Nanobody variants against a bacterial SCP orthologue domain-containing protein

The target was a bacterial SCP orthologue domain-containing protein from Actinomycetes, and the sequence used may represent one domain of it. The site was a largely helical surface near the N-terminus, with loops alongside.

Target sequence: MARRRIDPGEGELALAAWQRGEATPAQVRTAVRYGLQTLADRAPGTSVEVRVPPAGVVQVIEGPRHTRGTPPNVVETNPDTFLALATGQTSWPDAVGSGAVTASGSRANLTGWLPLWP

The starting binder was a nanobody (VHH) of 124 residues: EVQLVESGGGLVQPGGSLRLSCAASGFTFSDYYMSWVRQAPGKGLEWVAVITNRYNTTDYVDSVKGRFTISRDNAKKSLYLQMNSLRAEDTAVYYCARGSLGLGRSGRGSFDVRGQGTLVTVSS

A model of the two together, with the target as the first chain:
Amino acid sequence: MARRRIDPGEGELALAAWQRGEATPAQVRTAVRYGLQTLADRAPGTSVEVRVPPAGVVQVIEGPRHTRGTPPNVVETNPDTFLALATGQTSWPDAVGSGAVTASGSRANLTGWLPLWP
Amino acid sequence: EVQLVESGGGLVQPGGSLRLSCAASGFTFSDYYMSWVRQAPGKGLEWVAVITNRYNTTDYVDSVKGRFTISRDNAKKSLYLQMNSLRAEDTAVYYCARGSLGLGRSGRGSFDVRGQGTLVTVSS
């Protein structure tokens, strides 16, 4: 496994630093990985790949697994947009509509799972 | 209507202690990170401390570490700041603030300051 479990206290502090505009690059990566971990825990499965380079990637949401090359359902975004979605600062439709999130495939929709934290 | 009401400030000598309180209403207190921020005369807002909502994990600006303790009581919808070993540079108006999970990276937009604050003056 390339990804370690993020301690919830560590994740919360990294998220708080990001919200203050004071997060180091390492703290941004920790906050993103904590969010990706939280999403995967709540929506376990392998039908959608969520990519947030350079911080990480997870497989989420139950459904058919794609076994040839990359999964057919992919969500890709940047760290700040992912954290804004996870914290409710922006909405899924707004982020996709603006091009801040790219979503390909019929299952590549995280609306039912966002925000992760109220 | 969201309300945050600060109290407990006053005049204290260097080395003294004060305990600040913040009474919150109009929102689900336990859903929010809470912070203390302060504004010294003629200066901008400075973040002082944060306490998270799920695990009550705390962090502090370096200048107050070891001297200040943030805490919360979700049942009473209250936030506290125990300030020990006070110094002249701690003189400021102290505000409690909601730290929204939905706030962005800009920093200044991260804190929802609603109250009039409570003045702490540290002077001999």
């Amino acid at each position: 496994m390339a990804r370690r479990r993020i301690d919830p206290g560590e994740g919360e502090l990294a998220l708080a630093a990001w919200q203050r505009g004071e997060a180091t690059p390492a703290q941004v990566r920790t906050a993103v990985r904590y969010g990706l971990q939280t999403l995967a825990d709540r929506a376990p499965g392998t039908s959608v790949e969520v990519r947030v380079p350079p911080a990480g990637v997870v497989q989420v949401i139950e459904g058919p697994r794609h076994t040839r090359g990359t999964p057919p359902n992919v969500v890709e975004t940047n760290p700040d947009t992912f954290l804004a979605l996870a914290t409710g600062q922006t909405s899924w439709p707004d982020a996709v509509g603006s091009g801040a999130v790219t979503a390909s495939g019929s299952r590549a929709n995280l609306t039912g799972w966002l925000p992760l934290w109220p | 209507e969201v309300q945050l009401v600060e109290s407990g400030g006053g005049l204290v000598q260097p080395g003294g202690s004060l305990r600040l309180s913040c009474a919150a209403s109009g929102f689900t207190f336990s859903d929010y990170y809470m912070s203390w921020v302060r504004q010294a005369p003629g200066k901008g807002l400075e973040w002082v401390a944060v306490i998270t909502n799920r695990y009550n994990t705390t962090d502090y600006v370096d200048s107050v570490k070891g001297r200040f303790t943030i805490s919360r009581d979700n049942a009473k919808k209250s936030l506290y700041l125990q300030m020990n070993s006070l110094r002249a540079e701690d003189t400021a108006v102290y505000y409690c603030a909601r730290g929204s999970l939905g706030l962005g990276r800009s920093g200044r937009g991260s804190f929802d300051v609603r109250g009039q604050g409570t003045l702490v003056t540290v002077s001999s």

Structures and outcomes were computed rather than measured, with the effect of each edit inferred from the predicted interface. Residues are numbered sequentially along each chain, not by an antibody convention.

In the starting model, the binder lay along the target helix running from Pro8 to Arg20. Binder residues Tyr33 in CDR1 and Thr52 and Tyr55 in CDR2 gathered around target Glu12, while framework Trp47 rested against target Arg20. Each mutant was made from the parent, meaning the best design up to that point, and was ranked against it.

The first mutant combined T57L in CDR2 with S110Y and F111W in CDR3. Binder Thr57 sat against target Gly9 and Leu13, whereas Ser110 and Phe111 made no consistent contact. Compared with the parent, the combination was predicted to reduce affinity, and it was dropped. The mutant could not be placed reliably on the target. All three edits added bulk, so crowding was a possible cause, though no single edit could be blamed.

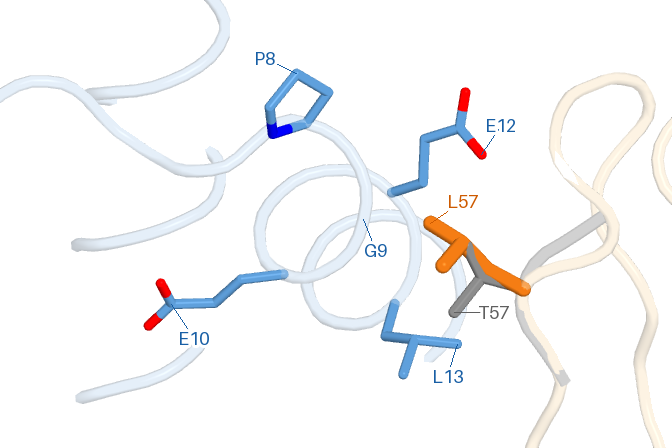
T57L laid onto the parent's pose, with the old side chain in gray, the new one in orange, and target Pro8, Gly9, Glu10, Glu12 and Leu13 in blue. Each close-up shows one of several predicted models, with close polar atoms joined by dashes; some don't hold up in repeat predictions, and the text doesn't count them.

G99I changed a glycine at the start of CDR3 that had no stable contact with the target. With it installed, the design was predicted to be a superior binder, and it became the parent. Ile99 lay against target Gln19, and binder Leu101 now reached Gln19 too, although Tyr33 lost a hydrogen bond to the backbone of target Glu12. The branched side chain probably both added contact surface and restrained a flexible loop near the helix.

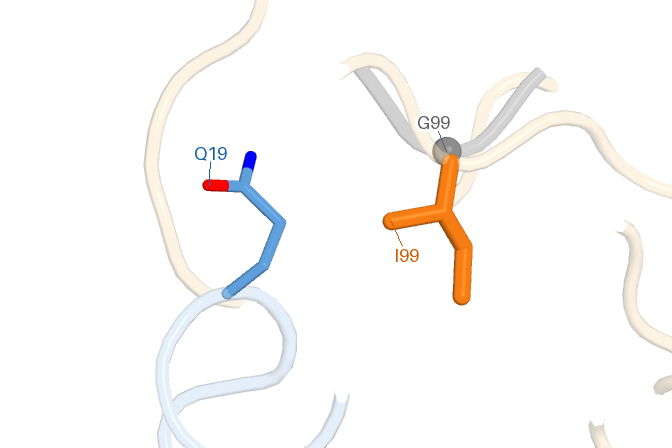
G99I beside target Gln19.

L101G removed the CDR3 side chain that rested on target Leu15, Gln19 and Thr87. Introducing it sharply lowered predicted affinity, so Leu101 was kept. No dependable binding pose emerged. Leucine likely served to cover a partly nonpolar patch between those residues, and glycine would have left the patch exposed while loosening the loop.

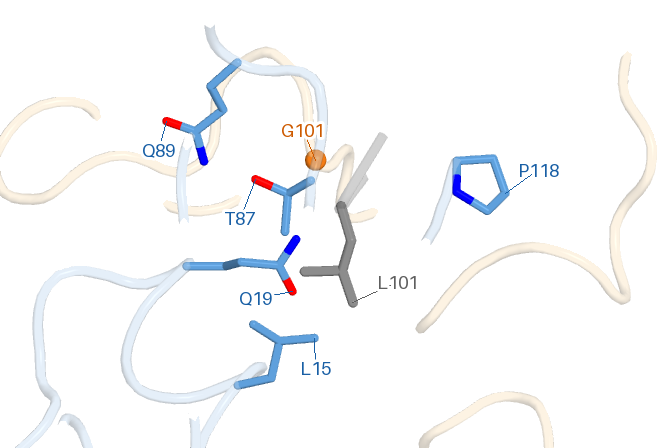
L101G with target Leu15, Gln19, Thr87, Gln89 and Pro118.

G104Y placed an aromatic ring at a CDR3 glycine that only grazed target Gly88 and Gln89. This form was predicted to grip the target far less tightly and was set aside. Its position on the target was uncertain, and the glycine's faint contacts did not explain so large a loss. The loop may have needed the backbone freedom of glycine, or lacked room for a ring.

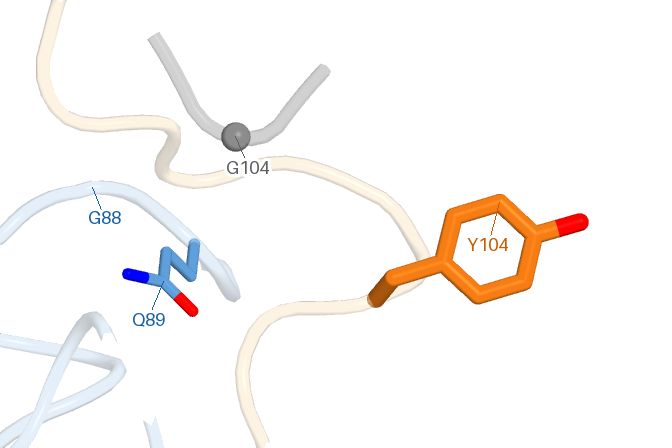
G104Y laid onto the parent's pose, near target Gly88 and Gln89.

L101H, S106I and G109T were made together in CDR3. Leu101 contacted target Leu15, Gln19 and Thr87, Ser106 brushed Gln19, and Gly109 shared a backbone-to-backbone hydrogen bond with Gln19. Under these edits, modelled binding was far worse, and the parent was retained. The complex was too uncertain for new contacts to be read. Replacing leucine with the more polar histidine could have contributed, in keeping with L101G, but so could putting branched side chains at two small loop residues.

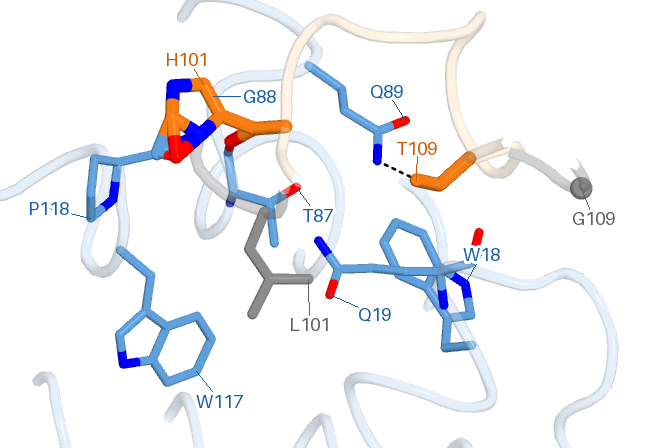
L101H and G109T with nearby target residues, including Trp18, Gln19, Thr87 and Gln89.

F111M altered a CDR3 phenylalanine that, in the current parent, leaned on target Arg20. Relative to that parent, the edit was predicted to reduce affinity greatly, and it was not carried forward. The mutant had no well-defined pose. A flat aromatic ring suits the long chain and planar charged group of arginine, and flexible methionine, although also hydrophobic, probably could not offer the same surface.

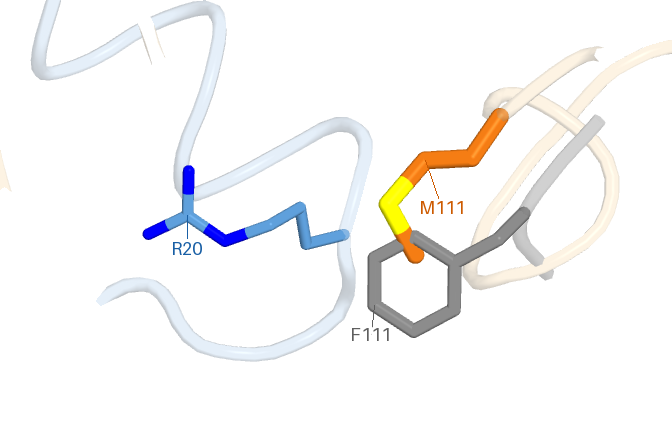
F111M next to target Arg20.

T52H replaced the CDR2 threonine that both touched target Glu12 and hydrogen-bonded to it. With histidine installed, the design was expected to be a far inferior binder, so Thr52 stayed. No trustworthy arrangement of the complex was obtained. Histidine can also donate a hydrogen bond, which suggested that the short reach of the threonine hydroxyl mattered in the confined space around Glu12.

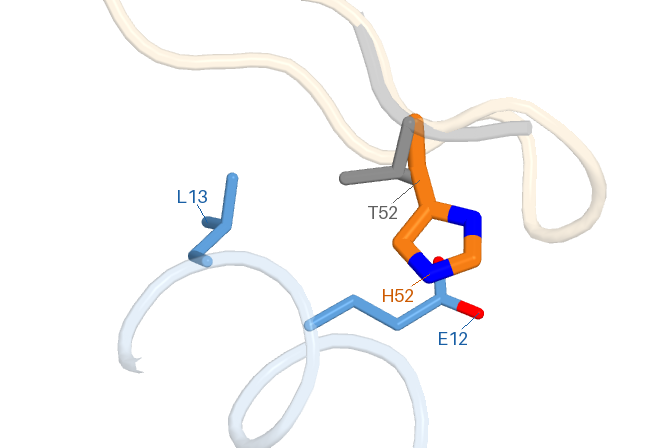
T52H laid onto the parent's pose, with target Glu12 and Leu13.

Y33R, Y55Q and G104N changed one residue in each CDR. Tyr33 lay over target Glu12 and Ala16, Tyr55 over Pro8 and Glu12, and Gly104 skimmed Gly88 and Gln89. Introducing the set lowered computed affinity steeply, and it was discarded. The binder had no reliable placement, despite the positive charge added near Glu12. Losing both aromatic rings was a plausible cause, but the mutant also gave up Gly104, already sensitive to substitution, and the effects could not be separated.

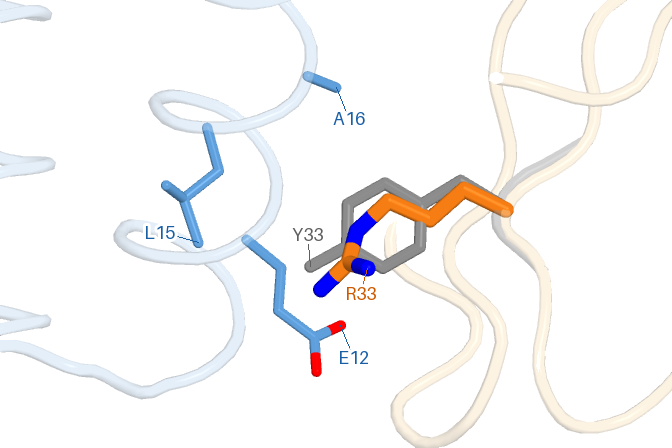
Y33R laid onto the parent's pose, with target Glu12, Leu15 and Ala16.

R54K, N56G and T57A all fell in CDR2. In the parent, Arg54 formed a salt bridge with target Glu12 and a hydrogen bond to target Tyr34, while lying close to the like charge of target Arg42. Asn56 had no persistent contact, and Thr57 met target Gly9 and Leu13. This form was predicted to grip the target far more tightly, and all three edits passed into the new parent. Lys54 and Gly56 touched Glu12 only lightly, Ala57 still met Gly9 and Leu13, and the backbone of binder Tyr55 gained a hydrogen bond to Glu12. The salt bridge was thus dispensable in this combination. Smaller residues at 56 and 57 may have let the turn settle against the helix, and repulsion from Arg42 may have eased, but none of the edits was tested alone.

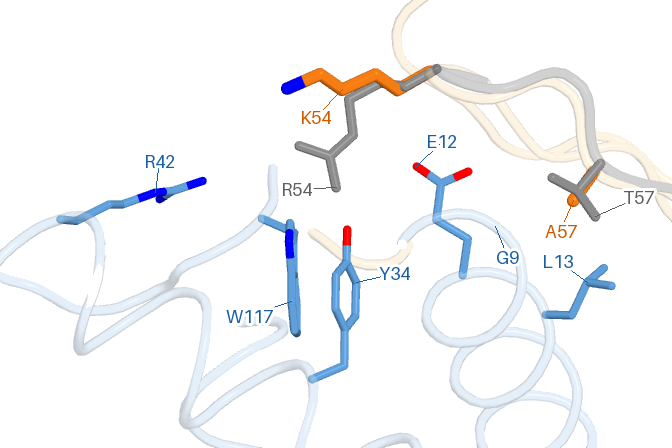
T57A and R54K with target Gly9, Glu12, Leu13, Tyr34, Arg42 and Trp117.

Y55G took the ring from the CDR2 residue that covered target Pro8 and Glu12 and bonded to Glu12 through its backbone. Under this edit, predicted binding was much worse, and Tyr55 was kept. The pose could no longer be assigned with confidence. Glycine can still form backbone hydrogen bonds, so the loss pointed to the ring, a good partner for proline, or to excess flexibility next to binder Gly56.

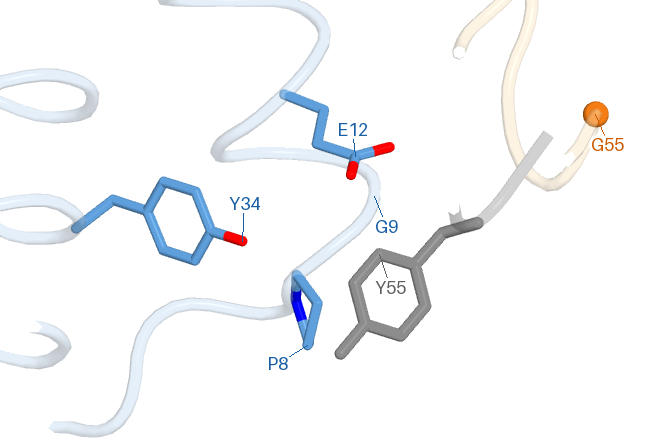
Y55G laid onto the parent's pose, with target Pro8, Gly9, Glu12 and Tyr34.

Y33H in CDR1 was combined with L103Q and G107A in CDR3. Tyr33 contacted target Glu12 and Ala16, while Leu103 and Gly107 made marginal contact with target Gln89 and Gln19, respectively. Compared with the parent, the mutant was predicted to lose a great deal of affinity and was not retained. It gave no credible pose. Histidine may have covered the helix less well than tyrosine, as arginine may have earlier, but Tyr33 was never changed alone and the CDR3 edits could also have been responsible.

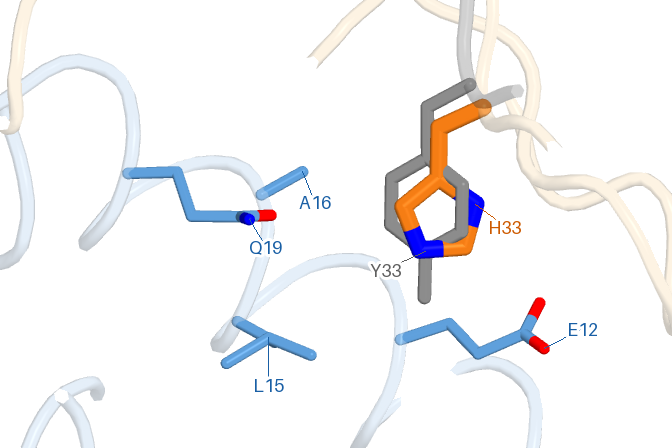
Y33H with target Glu12, Leu15, Ala16 and Gln19.

S100I changed the CDR3 serine between Ile99 and Leu101, which just reached target Gln19. With Ile100 installed, the design was computed to be a better binder and became the parent. The isoleucine itself still only grazed Gln19, but the backbones of binder Gly102 and Leu103 gained hydrogen bonds to that residue. The benefit was probably indirect, with the branched side chain favoring a loop shape that presented its backbone to Gln19.

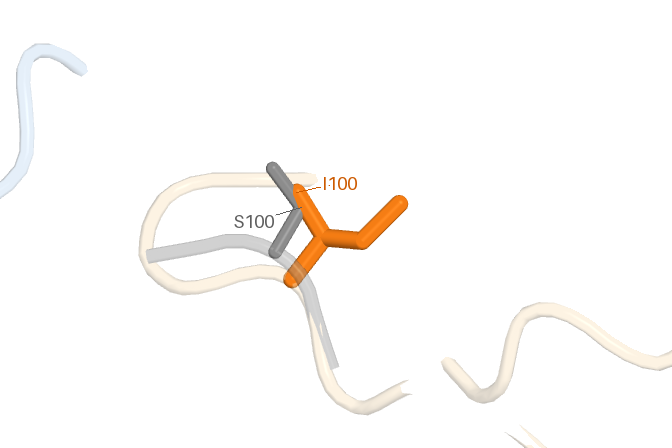
S100I, with no target residue close enough to be drawn.

Y55V in CDR2 came with R105H and R108I in CDR3. Tyr55 rested on target Pro8 and Glu12, with its backbone bonded to Glu12. Arg105 brushed target Trp18 and Gln19, and Arg108 had no regular contact. Introducing these edits greatly lowered predicted affinity, and the parent stood. Val55 kept the contact with Pro8 but lost both the packing and the hydrogen bond at Glu12. His105 lightly touched Trp18, Gln19 and Gln89, Ile108 remained unengaged, and binder Ile99 lost its contact with Gln19. As with Y55G, a smaller residue seemed unable to stand in for the ring, although a disturbance of CDR3 may have shared in the loss.

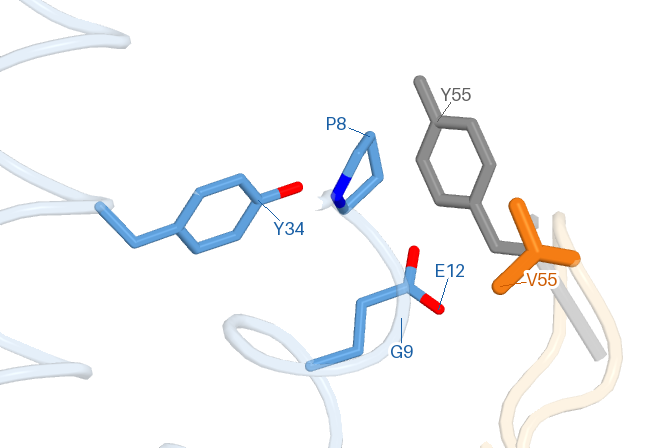
Y55V with target Pro8, Gly9, Glu12 and Tyr34.

T58V exchanged a hydroxyl for a methyl group at a CDR2 residue in glancing contact with target Leu13. This form was predicted to grip the target about as tightly as the parent, which was left unchanged. Val58 made the same faint contact. The two side chains are similar in shape, and the hydroxyl apparently contributed little at this edge of the interface.

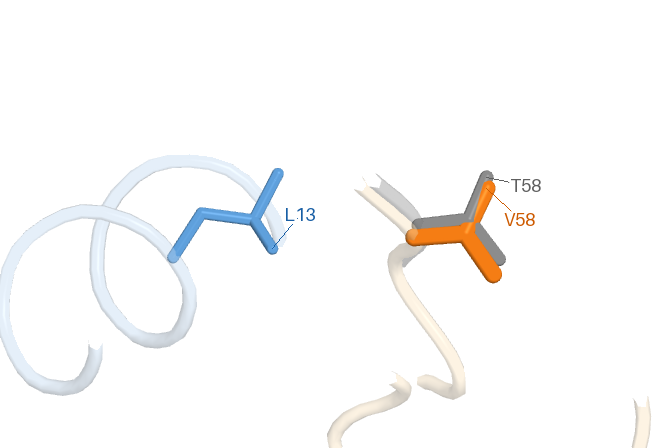
T58V near target Leu13.

S110G removed a CDR3 side chain at a position that skirted target Gln19. Under this edit, modelled binding was essentially unaffected, and Ser110 was retained. Gly110 stayed in slight contact with Gln19, suggesting that the serine side chain did little for the interface.

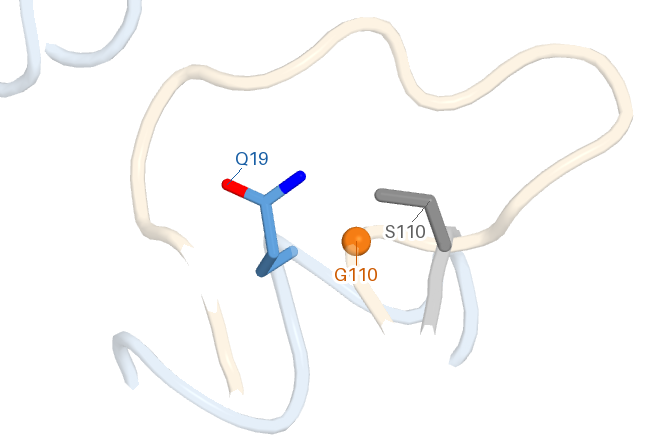
S110G near target Gln19.

The best design overall carried R54K, N56G, T57A, G99I and S100I. It was predicted to bind far better than the starting design, and its interface was modelled with confidence.

Final sequence: EVQLVESGGGLVQPGGSLRLSCAASGFTFSDYYMSWVRQAPGKGLEWVAVITNKYGATDYVDSVKGRFTISRDNAKKSLYLQMNSLRAEDTAVYYCARIILGLGRSGRGSFDVRGQGTLVTVSS

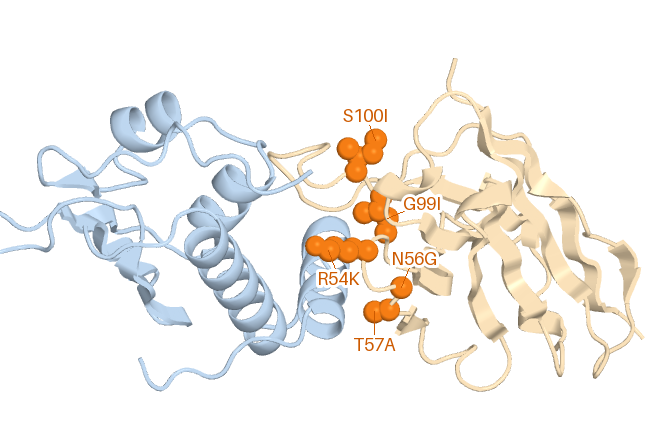
The whole final complex, with the target in pale blue, the binder in pale orange and the side chains that differ from the start as orange spheres.

The predictions favored a binder that held the target helix around both Glu12 and Gln19. At Glu12, this meant a small hydrogen-bonding side chain at binder position 52 and an aromatic ring at 55 that also covered target Pro8. Tyrosine at 33 spanned target Glu12 and Ala16, though its importance was inferred only from combined edits. Lys54, Gly56 and Ala57 were favored as a set, and binder Thr52, Ala57 and Asp59 lay against target Leu13.

At Gln19, the predictions favored branched hydrophobic residues in CDR3: Ile99 in direct contact, Ile100 probably shaping the loop, and Leu101 reaching across to target Leu15 and Thr87. The backbones of binder Gly102 and Leu103 supplied hydrogen bonds, and the aromatic rings of Trp47 and Phe111 met target Arg20. Conservative edits at binder positions 58 and 110 made little difference. The changes to avoid, by these predictions, were stripping the side chain from 55 or 101, giving up the ring at 111, and putting a bulky residue at 52 or 104, and possibly at 57.